The target is a PTS EIIB type-3 domain-containing protein from Lacticaseibacillus, and the starting design is a nanobody that sits against it mainly through its CDR loops. Structures and effects on binding are all computed from modelled complexes, and none is measured.

Target sequence: MSKILLMCAGGMSTSILAKRMQQASKDLGREDVIVARPAADTRNRLLNEKPDVLLIGPQIRFMLSQIQSAAEGFDLPITVMPNHDYGTMNGEAIMALAIKLMTEPKNA

Starting nanobody: QVQLVESGGALVQPGGSLRLSCAASGFSVSNSRMRWYRQAPGKEREWVAGMSRSGRDTSYEDSVKGRFTISRDDARNTVYLQMNSLKPEDTAVYYCNVNRSRPYWGQGTQVTVSS

A model of the two together, with the target as the first chain:
């Protein structure tokens, strides 16, 4: 099972997305863990959580460089979720993105 | 110390098969994202296949999809690349890789596909 960390501005939309991603994981016969966290104290959070992929909410895209710097030294794919998929809470699409990132090279 | 040692490279005819091995030490493959790369003469090293930390998910470069299979044996701390239906363009030095504090590579193993 894999751990997917969502870093978002917070609120109900992020919780809905996490639940839909959990359902998409189950529908694929998987047992992935999806957790949502604020984009604070990133390095300590990564050390404690040890996620397989980090997905950033589009509302905090401006923090991407800061988050990438805090994640230096981890073999951790990090990306900003597409606006459309996040805006529609498309858990299936974002779960598929997460799975793709977990296996492909960081610089693909 | 982290160490990766590839083996199994050989000269084979087109259409042949090989299985490469990557023996790992100094860390557990069962908790690492393991990857295979290759480098043909005069070209840059290119990604071939990857496996997630859990070992559940795999992905492949388009030109090898359906022909190559990445796998691992956690008990032997070893990663494999099964290569079937080999073509001359698969000729390269093959490397396994893990990234920890920095990228680690093995010495590579030569695969040559020629008539």
């Amino acid at each position: 099972m894999s751990k997917i960390l969502l870093m978002c501005a917070g609120g109900m939309s992020t919780s809905i997305l996490a639940k839909r991603m959990q359902q998409a994981s189950k529908d694929l016969g998987r047992e992935d863990v999806i957790v949502a966290r604020p984009a604070a104290d990133t390095r300590n959070r990564l050390l404690n959580e040890k996620p397989d992929v980090l997905l950033i909410g589009p509302q905090i895209r401006f923090m991407l460089s800061q988050i990438q710097s805090a994640a230096e030294g981890f073999d951790l794919p990090i990306t900003v979720m597409p606006n459309h998929d996040y805006g529609t809470m498309n858990g299936e699409a974002i779960m598929a993105l997460a799975i793709k990132l977990m296996t492909e090279p960081k610089n693909a | 110390q982290v160490q990766l040692v590839e083996s199994g490279g050989a000269l084979v005819q087109p259409g042949g098969s090989l299985r490469l091995s990557c023996a790992a030490s100094g860390f557990s493959v069962s908790n690492s994202r393991m990857r295979w790369y290759r480098q043909a003469p005069g070209k840059e090293r290119e990604w071939v296949a990857g496996m997630s930390r859990s070992g559940r998910d795999t992905s492949y470069e388009d030109s090898v999809k359906g022909r190559f299979t990445i796998s691992r044996d956690d008990a032997r701390n070893t990663v494999y690349l099964q290569m079937n239906s080999l073509k001359p363009e698969d000729t390269a030095v093959y490397y396994c890789n893990v990234n920890r504090s920095r990228p680690y590579w093995g010495q590579g193993t030569q695969v040559t596909v020629s008539s």

Numbering runs sequentially along each chain, with no antibody scheme. The nanobody's CDR1 and CDR3 meet the target's Asp75, its CDR2 reaches Arg30, Asp52 and the helix end at Met102 and Thr103, and its framework Trp47 rests on the target's Glu104 and Pro105. Each mutant carries one replacement in the template, meaning the best design so far.

Ser52 in CDR2 lies against the target's Met102. If we make S52N, is affinity predicted to drop?

Result: Yes, predicted affinity falls. The mutant cannot be placed on the target with confidence, so there are no new contacts to interpret. The larger amide may fit poorly where serine sits.

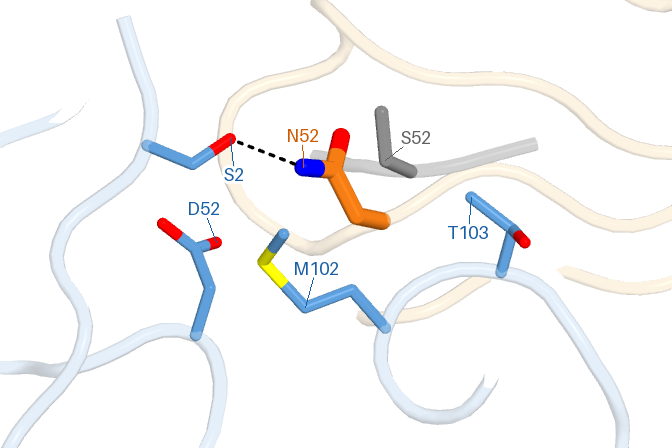
S52N beside the target's Ser2, Asp52, Met102 and Thr103, with the old side chain gray, the new one orange and target residues blue. Throughout, dashed lines are the polar contacts of just the one model drawn; a bond that most other predictions lack is treated as absent in the text.

Arg33 in CDR1 forms a salt bridge with the target's Asp75, leans on Pro77 and hydrogen-bonds to the backbone of Leu101, Met102 and Glu104. What is the predicted effect of R33L on binding?

Result: Negative. No reliable binding pose emerges. Leucine has neither a charge nor side-chain hydrogen-bond donors, so it probably cannot tie these parts of the target together as arginine does.

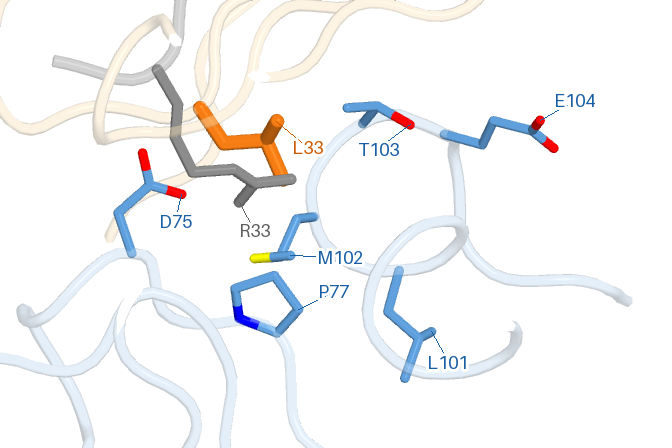
R33L with the target's Asp75, Pro77 and Leu101 through Glu104.

Thr58 in CDR2 only grazes the target's Thr103. Is the T58P mutant predicted to bind better than the template, worse or the same?

Result: Worse, and its position on the target is uncertain. So slight a contact does not explain the loss. Proline restricts the backbone and removes its amide hydrogen, which could disturb the neighbouring binding residues.

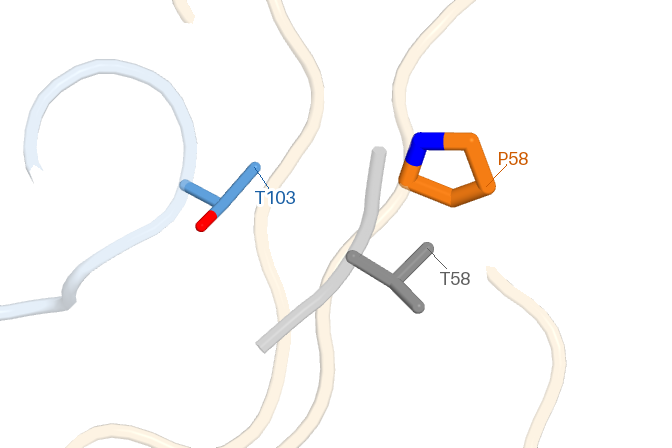
T58P next to the target's Thr103.

Asp57 in CDR2 makes a salt bridge with the target's Arg30. Does D57S cost us predicted affinity?

Result: Yes, it does, and the modelled complex is unreliable. The nanobody's Arg56 also lies close to the target's Arg30, so removing the acid probably both breaks an attraction and leaves these positive charges uncompensated.

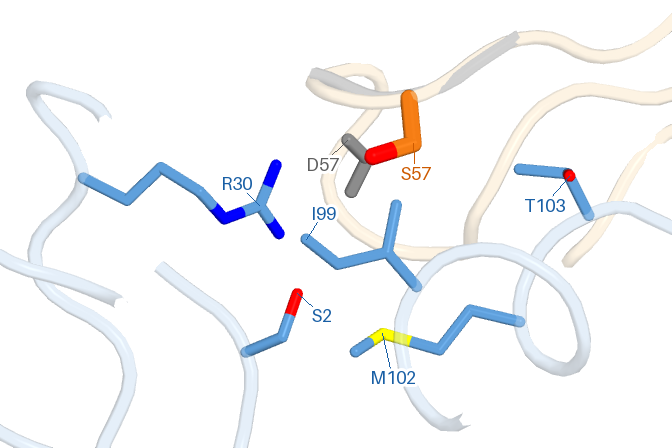
D57S laid onto the template's pose, with the target's Ser2, Arg30, Ile99, Met102 and Thr103.

Asn99 in CDR3 rests against the target's Asp75. What, is the computed effect of N99F on binding?

Result: Positive. Phenylalanine keeps that contact and extends over the target's Gly73 and Phe74. A broad ring probably covers this loop more effectively than a small polar amide. N99F is carried forward.

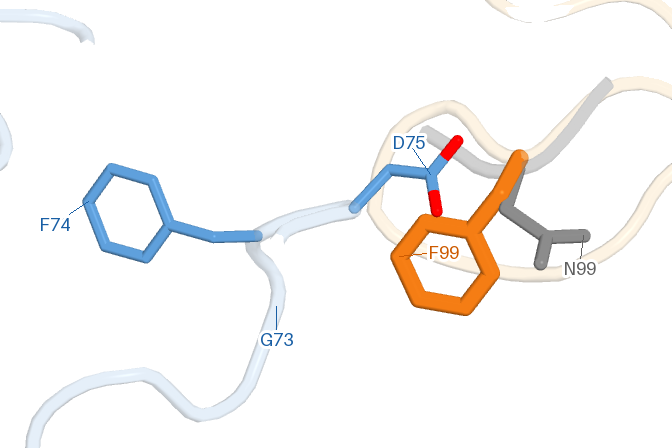
N99F at the target's Gly73, Phe74 and Asp75.

With Phe99 in the nanobody, Ser52 still sits against the target's Met102. Is S52N now expected to bind better, worse or the same?

Result: Worse. Asparagine contacts the target's Met102 and Thr103, and the nanobody's Asp57 settles against the target's Ile99, while its Arg53 loses a hydrogen bond to the target's Lys50 backbone. Added contact need not help: both S52N mutants suggest that this spot suits the smaller serine.

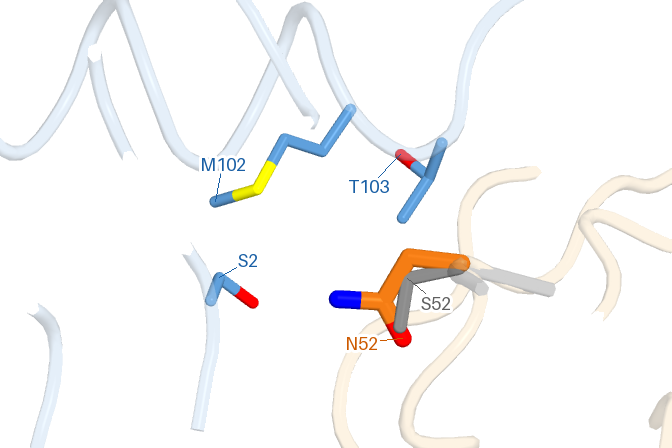
S52N with the target's Ser2, Met102 and Thr103.

The nanobody's Phe99 covers the target's Gly73, Phe74 and Asp75. If we make F99Y, do we lose predicted affinity?

Result: No, it is about the same. Tyrosine lies against Asp75 alone, and the nanobody's Arg53 and Arg56 lose hydrogen bonds to the backbone of the target's Lys50 and Gly29, respectively. The contacts do not explain the tie, though the retained aromatic ring may. The template keeps phenylalanine.

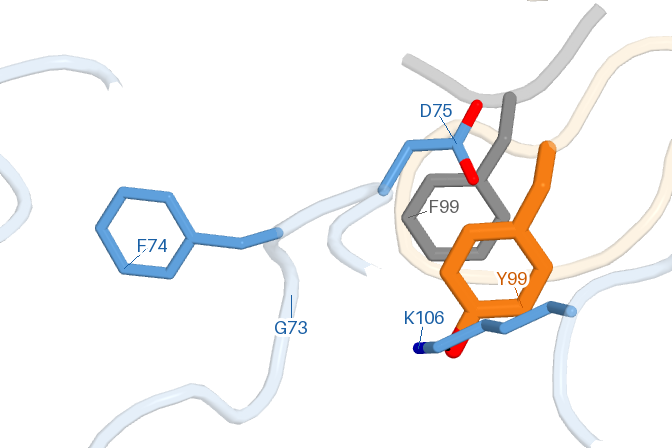
F99Y near the target's Gly73, Phe74, Asp75 and Lys106.

Ser54 in CDR2 brushes the target's Met1 and Ser2. How is S54T predicted to affect binding?

Result: Positive, and strongly so. Threonine touches the same residues just as lightly, and the nanobody's Arg53 gives up its hydrogen bond to the target's Lys50 backbone. These contacts do not account for the gain; perhaps the branched side chain steadies the loop. S54T joins the template.

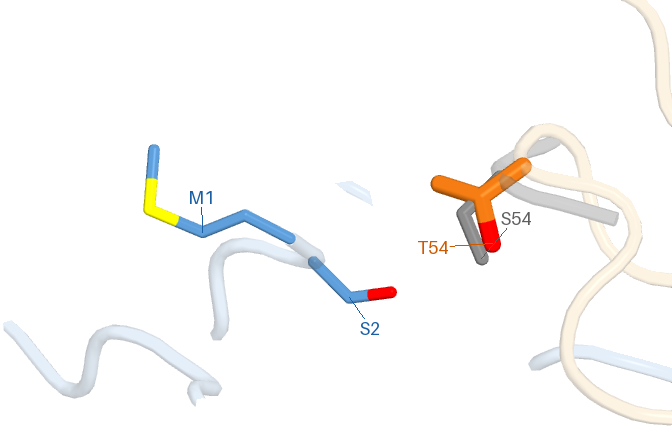
S54T beside the target's Met1 and Ser2.

Ser101 in CDR3 has only a glancing contact with the target's Gly73. Is predicted binding of the S101E mutant better, worse or the same?

Result: About the same. Glutamate stays equally peripheral. The nanobody's Arg33 trades a backbone hydrogen bond to the target's Glu104 for one to Asp52 and rests against Met102, with no clear net benefit. Serine stays.

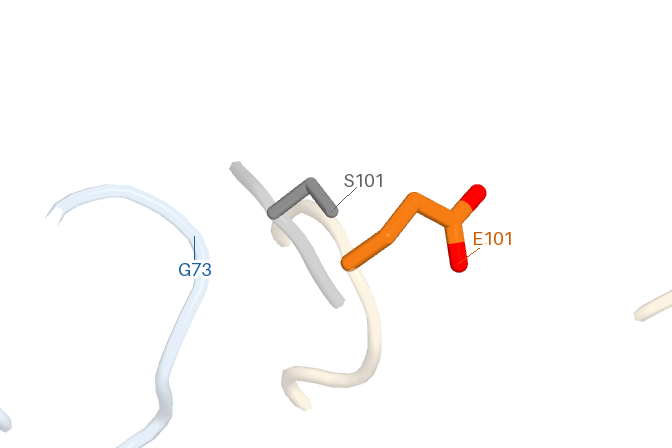
S101E near the target's Gly73.

Ser59, at the end of CDR2, hydrogen-bonds to the target's Thr103. Will S59G lower the predicted affinity?

Result: No, it raises it. Glycine loses the bond and only skims Thr103, so the contacts do not explain the improvement. An exposed hydrogen bond can be worth little against water, and removing the side chain may let the surfaces settle more comfortably. The template takes on S59G.

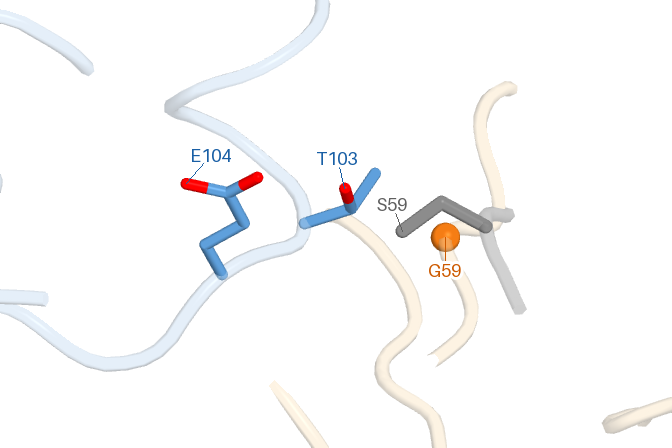
S59G with the target's Thr103 and Glu104.

The nanobody's Thr58 still lies just within reach of the target's Thr103. What verdict describes the predicted effect of T58S on binding?

Result: Neutral. Serine makes the same faint contact, and the template keeps threonine. The methyl group seems dispensable, which fits the idea that proline's earlier cost came through the backbone.

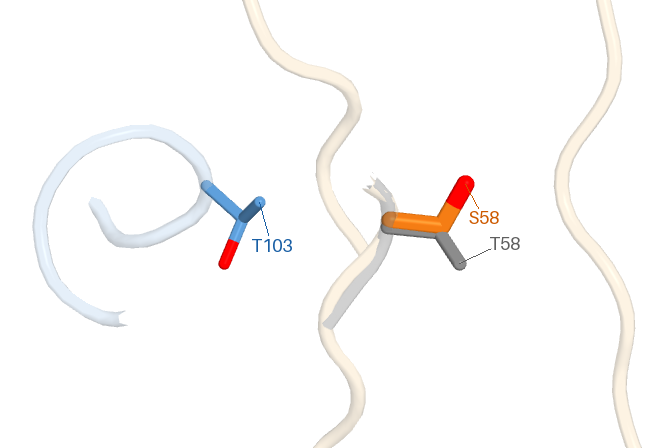
T58S next to the target's Thr103.

Arg53 in CDR2 forms a salt bridge with the target's Asp52 and now hydrogen-bonds to the backbone of Met1. Should we expect R53Y to bind better than the template, worse or the same?

Result: Far worse, with no dependable pose predicted. Tyrosine cannot supply the positive charge, and its rigid ring is probably a poor substitute for a flexible side chain that reaches both an acid and the backbone.

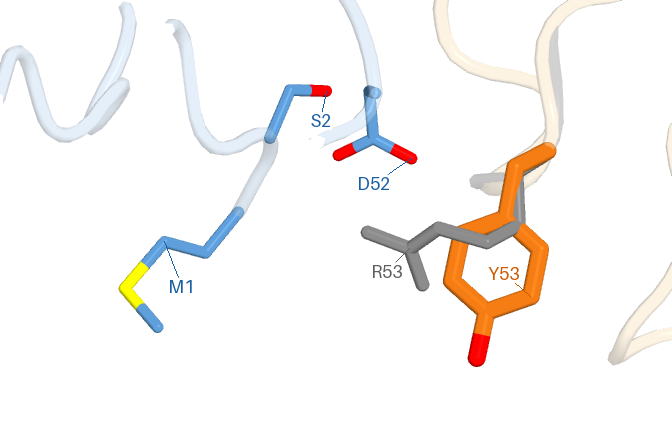
R53Y laid onto the template's pose, with the target's Met1, Ser2 and Asp52.

The nanobody's Thr54 makes light contact with the target's Met1 and Ser2. If we make T54R, does predicted affinity suffer?

Result: Yes, it falls sharply. The new arginine hydrogen-bonds to the target's Met1 backbone, presses against Ser2 and Asp52, and forms a salt bridge with Asp52. Meanwhile the nanobody's Arg53 switches its backbone bond from the target's Met1 to Lys50. The adjacent arginines probably compete for the same partners, crowding positive charge where a compact neutral residue fits better.

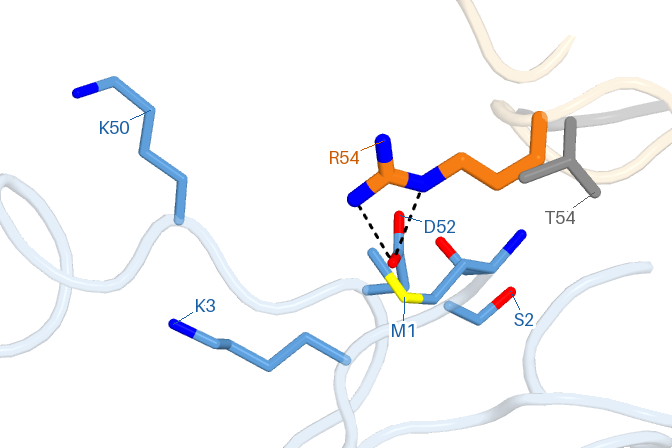
T54R among the target's Met1, Ser2, Lys3, Lys50 and Asp52.

The nanobody's Ser101 remains at the fringe of the target's Gly73. What does S101I do to computed binding?

Result: Neutral. Isoleucine hardly reaches Gly73 either, and apparently finds no surface to bury its hydrocarbon against. The template is unchanged.

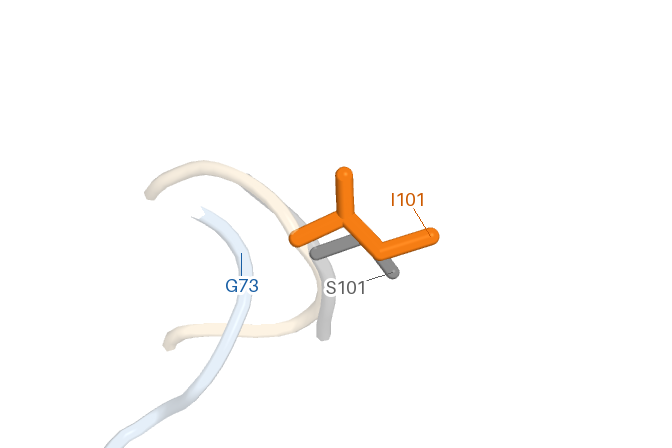
S101I near the target's Gly73.

Arg35, at the end of CDR1, forms a salt bridge with the target's Asp75. Is the R35I mutant predicted to bind better, worse or the same?

Result: Better. The salt bridge goes, isoleucine lightly touches the target's Glu104 and Pro105, and the nanobody's Arg33 loses its hydrogen bond to the target's Leu101 backbone. The contacts alone do not explain the gain. Since Arg33 already pairs with Asp75, a second arginine may cost more in repulsion and lost hydration than it returns. R35I is kept.

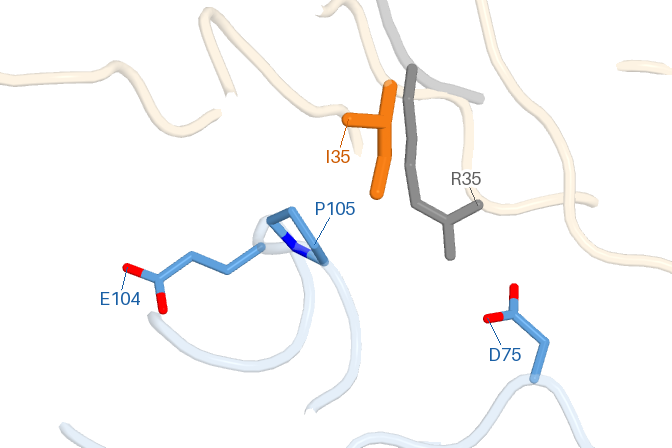
R35I with the target's Asp75, Glu104 and Pro105.

Ser101 in CDR3 still just brushes the target's Gly73. Do we give up predicted affinity with S101Y?

Result: No, it holds about level. Even tyrosine makes only marginal contact with Gly73. Acidic, aliphatic and aromatic replacements all behave much like serine, suggesting that this position lies outside the working interface. Serine is retained.

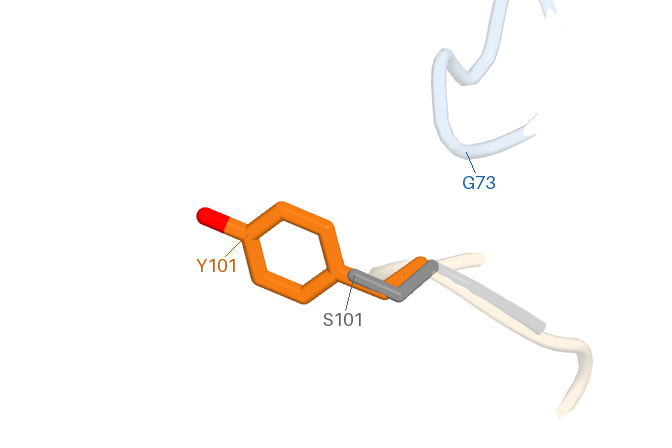
S101Y near the target's Gly73.

The nanobody's Phe99 now lies against the target's Lys106 as well as Gly73, Phe74 and Asp75. What is the predicted effect of F99G on binding?

Result: Negative. Glycine keeps only a trace of contact with Asp75. The nanobody's Ile35 moves against the target's Glu104, and its Arg33 rests on the target's Met102 but loses the backbone hydrogen bond there. With asparagine and glycine both behind phenylalanine, and tyrosine level with it, aromatic bulk is probably what helps. Phenylalanine stays.

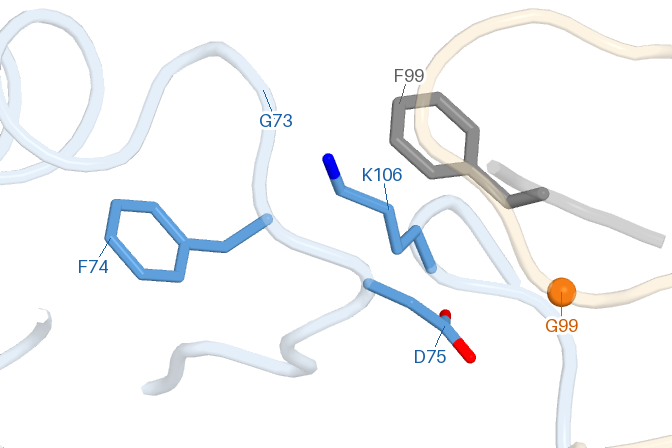
F99G with the target's Gly73, Phe74, Asp75 and Lys106.

The best design overall carries R35I, S54T, S59G and N99F. It is predicted to bind far better than the starting nanobody, and its interface is modelled with confidence.

Final nanobody: QVQLVESGGALVQPGGSLRLSCAASGFSVSNSRMIWYRQAPGKEREWVAGMSRTGRDTGYEDSVKGRFTISRDDARNTVYLQMNSLKPEDTAVYYCNVFRSRPYWGQGTQVTVSS

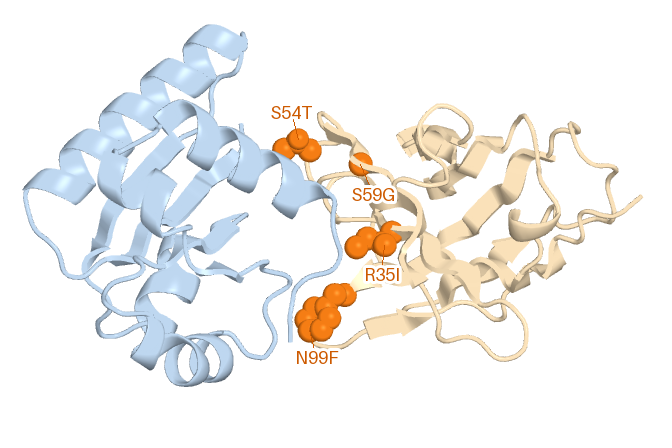
The whole final complex, with the target pale blue, the nanobody pale orange and side chains that differ from the start as orange spheres.

Against this target, the predictions favor a binder with a few well-placed charges. Arg33 pairs with the target's Asp75 and bonds to the backbone of Met102 and Glu104, Arg53 pairs with the target's Asp52, and Asp57 pairs with the target's Arg30. They also favor an aromatic ring at binder position 99, where phenylalanine covers the target's Gly73 to Asp75 loop and Lys106. The framework's Tyr37 and Trp47 rest on the target's Pro105, though neither is tested by replacement.

Around these anchors, the favored binder side chains are uncharged and modest in size: isoleucine at 35, serine at 52, threonine at 54 and glycine at 59. Position 58 accepts serine or threonine, and position 101 tolerates every side chain tried. The predictions argue against neutralizing the charged anchors, putting asparagine at 52 or proline at 58, and stripping the ring from 99. They also disfavor an extra arginine at 35 or 54, where its salt bridge goes to a target acid that already has a partner.